Target, a DNA-binding helix-turn-helix protein from Enterobacterales: MLFRKSKHLICKVMLNMLSIFFIDGATMLPVRLKIARLRANLTQEKLGVLAGIEEATARSRISQYESGIHRPTFEMMCAFARVLNVPECYFYTVDDDFAEAVLDLYSRWESKS

Starting antibody Fv: VH: QVQLQESGPGLVKPSETLSLTCTVSGFSVSRYNLHWVRQAPGKGLEWLGVIKKDGTTNYNTPFTSRLTISVDTSKNQFSLKLSSVTAADTAVYYCAREIQGPLKHWGQGTLVTVSS VL: EIVLTQSPDFQSVTPKEKVTITCRASQSVGGNLHWYQQKPDQSPKLLIKFAQHPASGIPSRFSGSGSGTDFTLTINSLEAEDAATYYCQQTNSSSWTFGQGTKLEIK

Co-folded model of the target and the binder:
């Protein structure tokens, strides 16, 4: 479902078209990355290196992701999720209380397996 | 429905141990990072420390030798013990729950006076 | 230890005016700076998180800005119920600190 970036849009099938826009890739919340990193006691450089970013640019790239200047790819977010031991969906959860509940559920899910 | 409530003696003698309990409802103490903050009368807020959901603690540097924060999962409570108190430890003590960074949920606070 | 210094310590203001409170950190805290409101005899209330993000239910007249060492809380049109003490707080280090507070009173 993606859209043409043309000048305008419409319907029941394309959805009312207009209202919707596309989810133009998932938009992560930079604050979630920062919180998870701080809770893991990692520097920006260390998180980036552990996630596979080259050491020379790791700090600056994580800083840019946490400030919202750049958006990481979904694949990069999956790498962050593995390093930080959080589920990928956490980074996209808007409501703070629910985001915390997502982390709680994830930890209980892991302990059961 | 999330609630935190501090309880404990309102008066503590110098050199003794200040002991407070925070009773919570609407969530499990074992699943969140939980903090103690105090405020001397007429003064600002002072962070004391946290017990994290993984069981580890971080204490504000001046208190590392005197402060213990612990959790009792069976009673859904977490506690503060501050040893060797002086008049400088007179304050309102708050328990608080960390939600996605800062402290979103606070207890009502309880005044503890250190006096002979 | 990261020291947070607020300015001013006290301000008496007229309703409807714009109020600006500053918080300066002794070293960079990035965006890990939060604002709380505390009314007399009440617990602190989270107001702004991560420098610029209002907490849930906070009126739109409250906004925050800044990063690194210099931060600002703005109340664009002061209301009588905004009389309170305001605190900044950093969570950049393992030892959290609060600013000394800024008391706002209504003229």
């Amino acid at each position: 479902m993606l859209f043409r970036k043309s000048k305008h849009l419409i319907c029941k099938v394309m959805l009312n078209m207009l209202s919707i826009f596309f989810i133009d890739g998932a938009t992560m919340l930079p604050v979630r990355l920062k919180i998870a990193r701080l809770r893991a006691n990692l520097t920006q450089e260390k998180l980036g290196v552990l996630a596979g970013i080259e050491e020379a640019t790791a700090r600056s790239r994580i800083s840019q992701y946490e400030s919202g200047i750049h958006r990481p790819t979904f694949e990069m977010m999956c790498a962050f999720a593995r390093v930080l031991n959080v589920p990928e969906c956490y980074f996209y959860t808007v409501d703070d209380d629910f985001a915390e509940a997502v982390l709680d559920l994830y930890s209980r899910w892991e302990s059961k397996s | 429905q999330v609630q935190l409530q501090e309880s404990g003696p309102g008066l503590v003698k110098p050199s003794e141990t200040l002991s407070l309990t925070c009773t919570v409802s609407g969530f499990s103490v074992s699943r969140y990072n939980l903090h103690w903050v105090r405020q001397a009368p007429g003064k600002g807020l002072e962070w004391l420390g946290v017990i994290k959901k993984d069981g580890t603690t971080n204490y504000n540097t001046p208190f590392t030798s005197r402060l213990t924060i612990s959790v009792d999962t069976s009673k859904n409570q977490f506690s503060l013990k501050l040893s060797s108190v002086t008049a400088a430890d007179t304050a309102v003590y708050y328990c608080a729950r960390e939600i996605q960074g800062p402290l979103k949920h606070w207890g009502q606070g309880t005044l503890v006076t250190v006096s002979s | 230890e990261i020291v947070l210094t607020q300015s001013p310590d006290f301000q008496s203001v007229t309703p409807k005016e714009k109020v600006t409170i500053t918080c300066r950190a002794s070293q960079s805290v990035g965006g890990n700076l939060h604002w709380y409101q505390q009314k007399p005899d009440q617990s602190p209330k989270l107001l702004i998180k991560f420098a610029q993000h209002p907490a849930s239910g906070i009126p739109s007249r409250f906004s925050g800005s800044g990063s690194g060492t210099d931060f600002t809380l703005t109340i664009n049109s002061l209301e009588a119920e905004d009389a309170a003490t305001y605190y900044c707080q950093q969570t950049n280090s393992s030892s959290w600190t609060f600013g000394q507070g800024t008391k706002l009173e209504i003229k």

The site was a helical surface where the target's hydrophobic V31 and I35 lay among basic R32, K34 and R39, next to an acidic stretch of D96, D97, E100 and D104. Binder residues are marked HC (heavy chain) or LC (light chain) and numbered sequentially along each chain. All structures and outcomes here were computed, and none was measured in an experiment. Each variant was built on and compared with the best design so far, called the template.

## Variant 1: LC N32D and LC F50L

Swapping LC N32D in CDR-L1 together with LC F50L in CDR-L2 left the ranking about where it was. LC N32 had rested against target K34, and the aspartate turned that contact into a salt bridge. Meanwhile, LC F50 had covered target V31 and I35, but the smaller leucine reached only V31. A better charge pairing may have offset poorer packing, or neither change mattered much. The starting design remained the template.

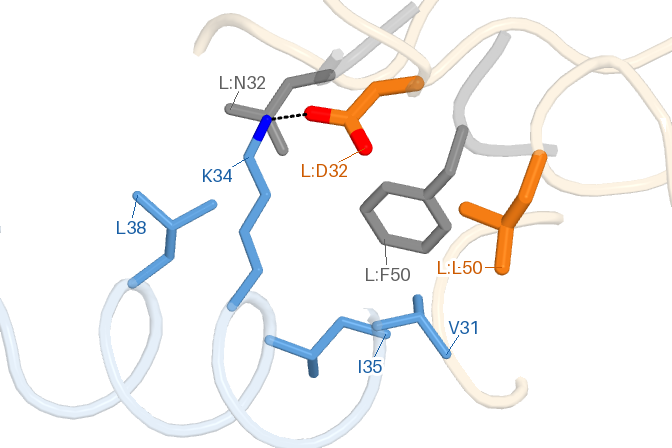
LC F50L and LC N32D beside target V31, K34, I35 and L38, with old side chains in gray, new ones in orange and target residues in blue. The close-ups each come from a single predicted structure, whose polar contacts are dashed; the discussion ignores those that don't recur across predictions.

## Variant 2: HC I99V and LC F50H

The pairing of HC I99V in CDR-H3 with LC F50H ranked lower and was dropped. In the template, HC I99 lay against target D96 and E100, and LC F50 against target V31 and I35. The variant could not be placed reliably, so its contacts were unknown. Valine is a carbon shorter than isoleucine and histidine is more polar than phenylalanine, so either swap could have weakened the packing.

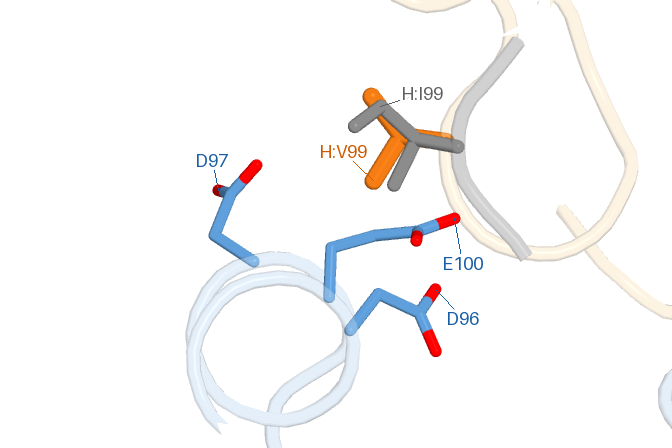
HC I99V with target D96, D97 and E100.

## Variant 3: HC Q100E and HC K104R

Two CDR-H3 swaps, HC Q100E and HC K104R, gave a predicted loss. HC Q100 had been deeply engaged, hydrogen bonding to target R32, Y90 and E100 and packing against neighbours that included target I35 and A99. HC K104 had formed a salt bridge with target D97. No dependable structure emerged to show what replaced these contacts, and the added negative charge could not be separated from the bulkier arginine as a cause. The template stayed.

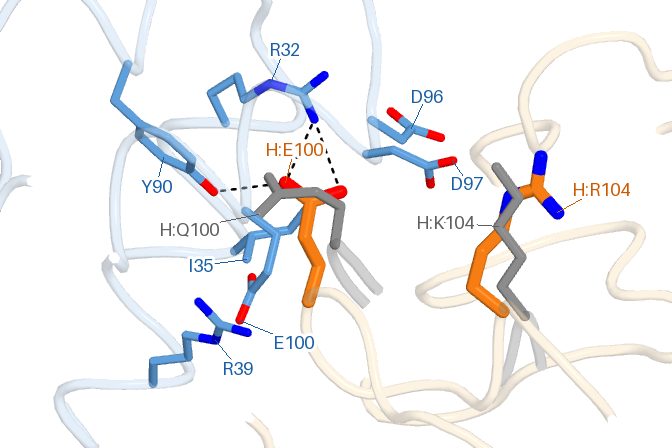
HC Q100E and HC K104R among target R32, I35, R39, Y90, D96, D97 and E100.

## Variant 4: HC R31W and LC F50I

Predicted affinity was essentially unchanged by HC R31W in CDR-H1 plus LC F50I. HC R31 had made a salt bridge with target D104 while sitting close to the like-charged target R108. Tryptophan still touched both, but gave up the attraction and the repulsion together, perhaps an even trade. Isoleucine at LC 50 behaved like leucine, keeping target V31 and losing I35. Neither swap was kept.

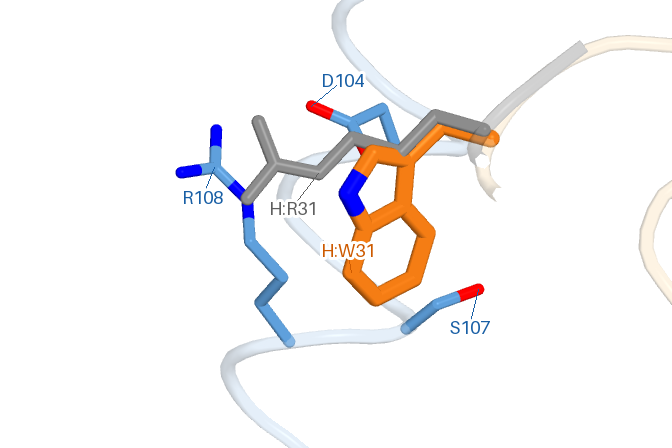
HC R31W next to target D104, S107 and R108.

## Variant 5: HC K52N and HC Q100E

Combining HC K52N in CDR-H2 with HC Q100E produced a predicted gain, and this became the template. HC K52 had only grazed target N41, and the asparagine made no lasting contact. The new HC glutamate formed salt bridges with target R32 and R39 while retaining the hydrogen bond to target Y90 and most of the glutamine's packing. It also sat near the like-charged target E100, and HC E98 lost its own bridge to target R39. Elsewhere, LC H53 settled against target V31.

A carboxylate between two arginines is a plausible source of the gain. However, the same swap had ranked lower alongside HC K104R, so the accompanying swap evidently mattered, and removing the HC K52 charge may have contributed.

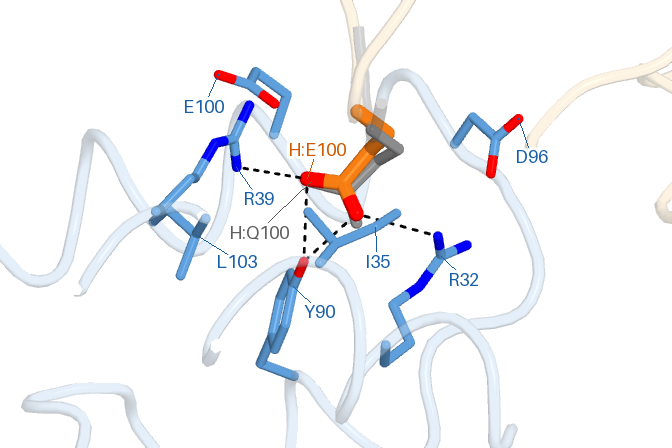
HC Q100E surrounded by target R32, I35, R39, Y90, D96, E100 and L103.

## Variant 6: HC H105R and LC H53L

With HC H105R in CDR-H3 and LC H53L in CDR-L2, the design ranked far lower and was set aside. HC H105 had made only glancing contact with target D97, while LC H53 had leaned on target V31. Arginine near an aspartate and leucine near a valine both look reasonable on paper, yet the complex could not be modelled with confidence. The template's contacts did not explain so large a drop.

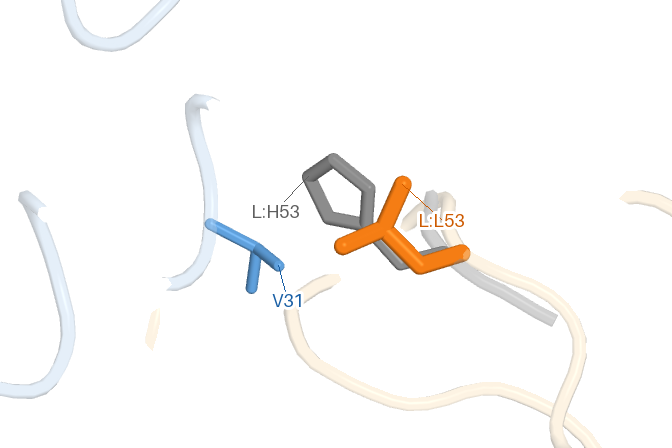
LC H53L laid onto the template's pose, beside target V31.

## Variant 7: LC H53F

The single swap LC H53F was expected to enhance affinity greatly, and it was carried forward. Where histidine had touched only target V31, phenylalanine spread across target P30, V31 and K34. A flat, nonpolar ring probably suited this surface of proline, valine and the hydrocarbon stem of lysine. The neighbouring LC Q52 also gained a hydrogen bond to target K34.

The gain came even though HC E100 lost its bridge to target R39 and its hydrogen bond to target Y90, and HC Y32 eased away from target E100. With no second swap involved, the credit belonged to LC H53F.

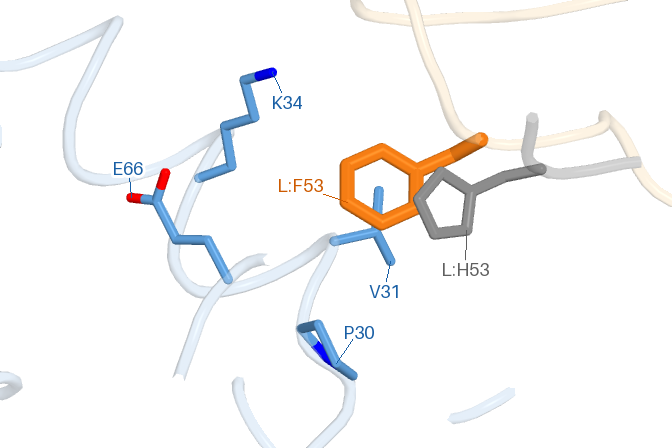
LC H53F with target P30, V31, K34 and E66.

## Variant 8: HC G101L

A large predicted loss followed HC G101L in CDR-H3, so the glycine stayed. Both residues merely brushed target R39, and the differences appeared elsewhere. LC F50 and LC Q52 lost hydrogen bonds to target K34, and HC E100 came away from target D96, although it regained its bond to target Y90. The branched side chain may have disturbed how the loops sat together, at the expense of the light chain's hold.

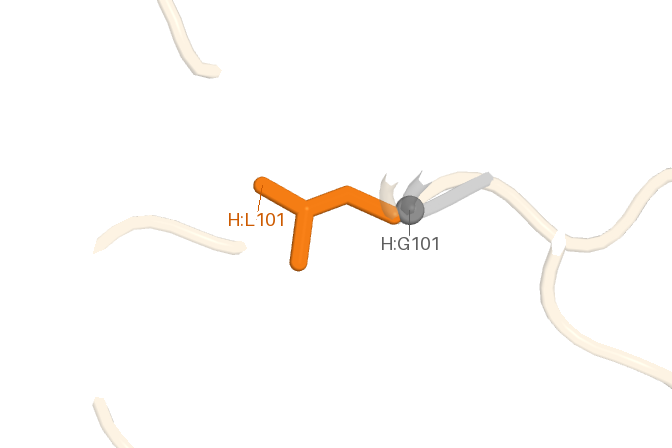
HC G101L, with no target residue near enough to be drawn.

## Variant 9: HC Y32H and LC G31L

HC Y32H in CDR-H1 and LC G31L in CDR-L1 were together expected to reduce affinity sharply. Both original residues had been marginal contacts, HC Y32 with target E100 and LC G31 with target K34 and L38. The variant had no trustworthy pose and was discarded. Glycine fits tight spaces and backbone angles that other residues cannot, which made LC G31L a suspect, though the pair did not isolate it.

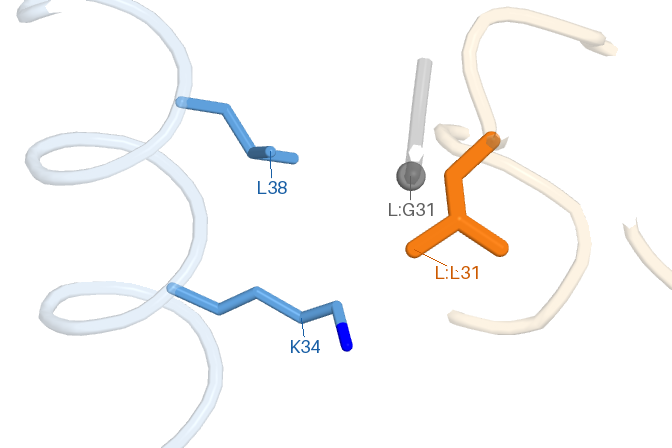
LC G31L near target K34 and L38.

## Variant 10: HC G101K

HC G101K ranked about level with the template and was not adopted. The glycine's faint contact with target R39 disappeared, and lysine found no steady partner, while LC Q52 picked up a hydrogen bond to the backbone of target E66. This position therefore did not strictly require glycine. A flexible, charged side chain may have escaped toward solvent more easily than leucine could.

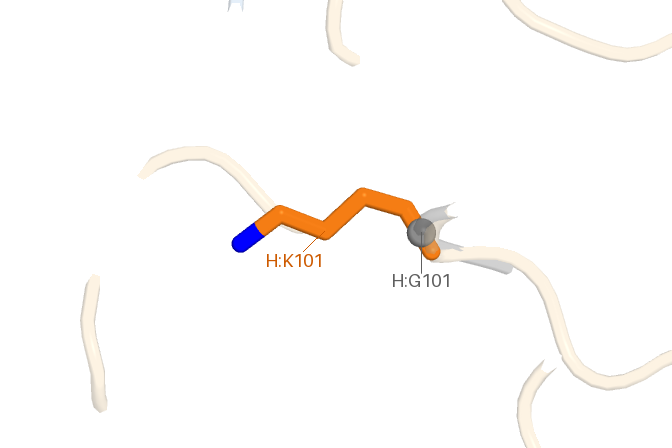
HC G101K, with no target residue within drawing distance.

## Variant 11: LC G31T

On its own, LC G31T ranked far below the template. The glycine had only skimmed target K34 and L38, yet with threonine there was no reliable placement of the antibody. Taken with variant 9, this suggested that the position needed either very little bulk or glycine's backbone freedom, so its sparse contacts understated its importance. LC G31 was retained.

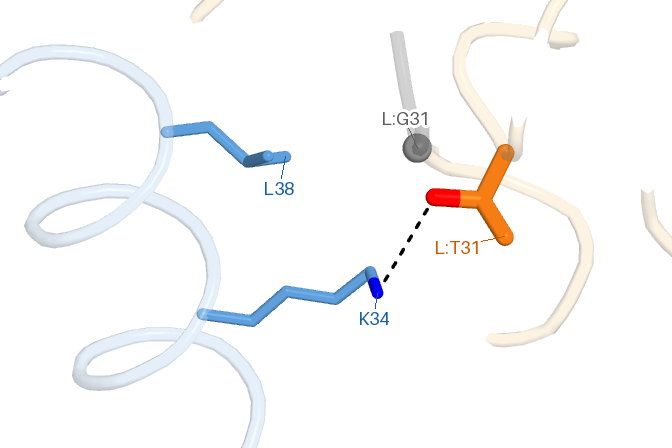
LC G31T near target K34 and L38.

## Variant 12: HC K104S and LC G30D

The variant carrying HC K104S in CDR-H3 and LC G30D in CDR-L1 ranked higher and took over as the template. Serine gave up the lysine's salt bridge with target D97, and HC R97 lost its bridge to the same residue. In their place, HC Y32 packed against target D97 and hydrogen bonded to it. LC D30 just reached target L38, where glycine had made no steady contact.

Both swaps made the binder more negative, which may have suited the basic part of the site, and the rearrangement around target D97 may also have helped. Their separate contributions were unresolved.

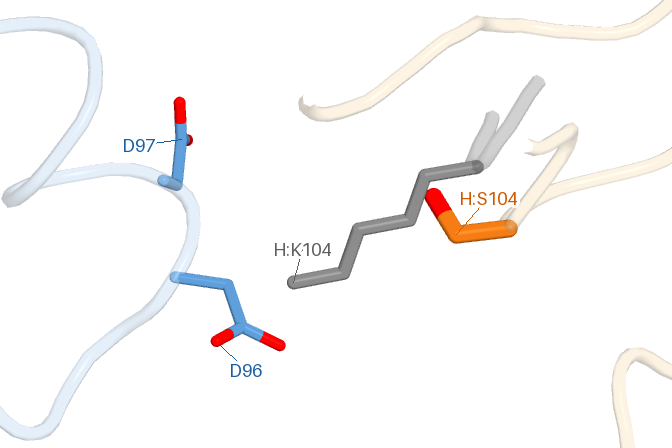
HC K104S beside target D96 and D97.

## Variant 13: LC Q52W and LC F53L

The adjacent CDR-L2 swaps LC Q52W and LC F53L brought a large predicted loss and were rejected. LC Q52 had hydrogen bonded to target K34 and the backbone of target E66, while LC F53 covered target P30, V31 and K34. The new contacts could not be established. Tryptophan cannot reproduce glutamine's paired donor and acceptor, and leucine lacks a flat ring. Leucine at LC 53 had now appeared in two steep drops, though never alone.

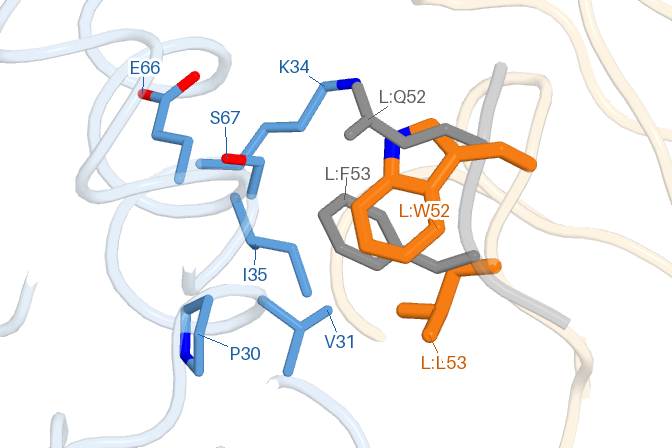
LC F53L and LC Q52W with target P30, V31, K34, I35, E66 and S67.

## Variant 14: HC E100Q and LC Q52K

Restoring glutamine through HC E100Q, together with LC Q52K, was expected to reduce affinity substantially. The glutamine hydrogen bonded to target R32, Y90 and E100, but the salt bridge with target R32 was gone. LC K52 exchanged the bonds to target K34 and E66 for one to the backbone of target S67. The antibody also shifted, separating HC Y32 from target D97 and HC K53 from target D104, while HC R97 and HC R31 bridged to those acids instead.

Both swaps raised the binder's net charge near basic target residues, a likely liability, though neither could be blamed alone. The template was kept.

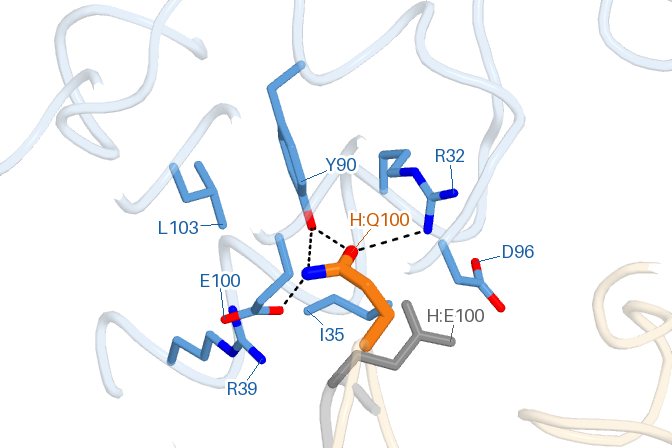
HC E100Q among target R32, I35, R39, Y90, D96, E100 and L103.

## Variant 15: LC N32S and LC F53Y

LC N32S with LC F53Y made no appreciable difference to the ranking, and the template stood. Serine, like asparagine, scarcely touched target L38. Tyrosine preserved the ring's contacts with target P30, V31 and K34 and added a hydrogen bond to the backbone of target E66. That bond may only have repaid the cost of taking the hydroxyl out of water.

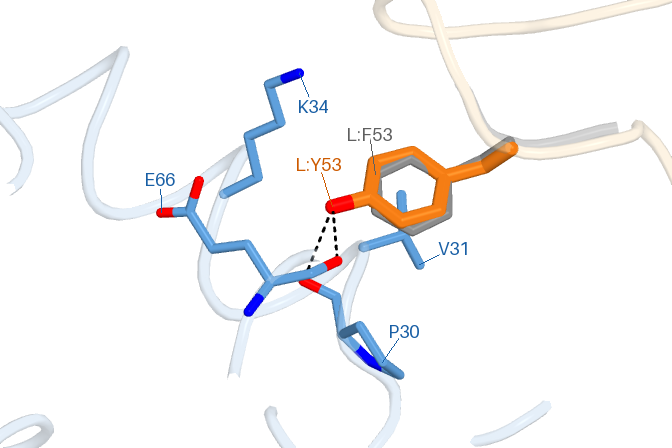
LC F53Y with target P30, V31, K34 and E66.

## The resulting design

Variant 12 was the best overall and ranked far above the start, carrying HC K52N, HC Q100E, HC K104S, LC G30D and LC H53F.

Its sequence: VH: QVQLQESGPGLVKPSETLSLTCTVSGFSVSRYNLHWVRQAPGKGLEWLGVINKDGTTNYNTPFTSRLTISVDTSKNQFSLKLSSVTAADTAVYYCAREIEGPLSHWGQGTLVTVSS VL: EIVLTQSPDFQSVTPKEKVTITCRASQSVDGNLHWYQQKPDQSPKLLIKFAQFPASGIPSRFSGSGSGTDFTLTINSLEAEDAATYYCQQTNSSSWTFGQGTKLEIK

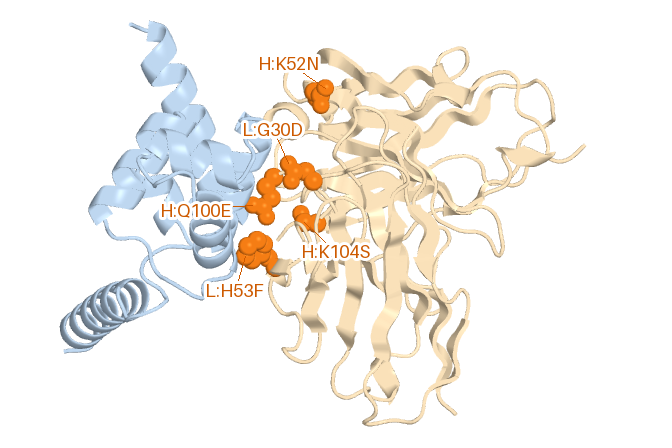
The whole final complex, with the target in pale blue, the binder in pale orange and side chains that differ from the start as orange spheres.

## What the predictions favored

The clearest preference was for phenylalanine, or apparently tyrosine, at LC 53 over target P30, V31 and K34. Around it, the confidently modelled final interface had LC F50 against target I35 and L38, and the neutral amide of LC Q52 bonded to target K34 and E66. In CDR-H3, the predictions leaned toward glutamate at HC 100, paired with target R32, although that evidence came only from double swaps. The target's acidic stretch was met by HC I99 and HC Y32, and by salt bridges from LC K49 to target D96 and HC K53 to target D104. A lysine at HC 104 was dispensable.

The predictions favored keeping glycine at LC 31 and avoiding leucine at HC 101, where lysine was tolerated. Less certainly, because the swaps came in pairs, they disfavored leucine at LC 53, tryptophan or lysine at LC 52, histidine at LC 50, and arginine at HC 104 or HC 105.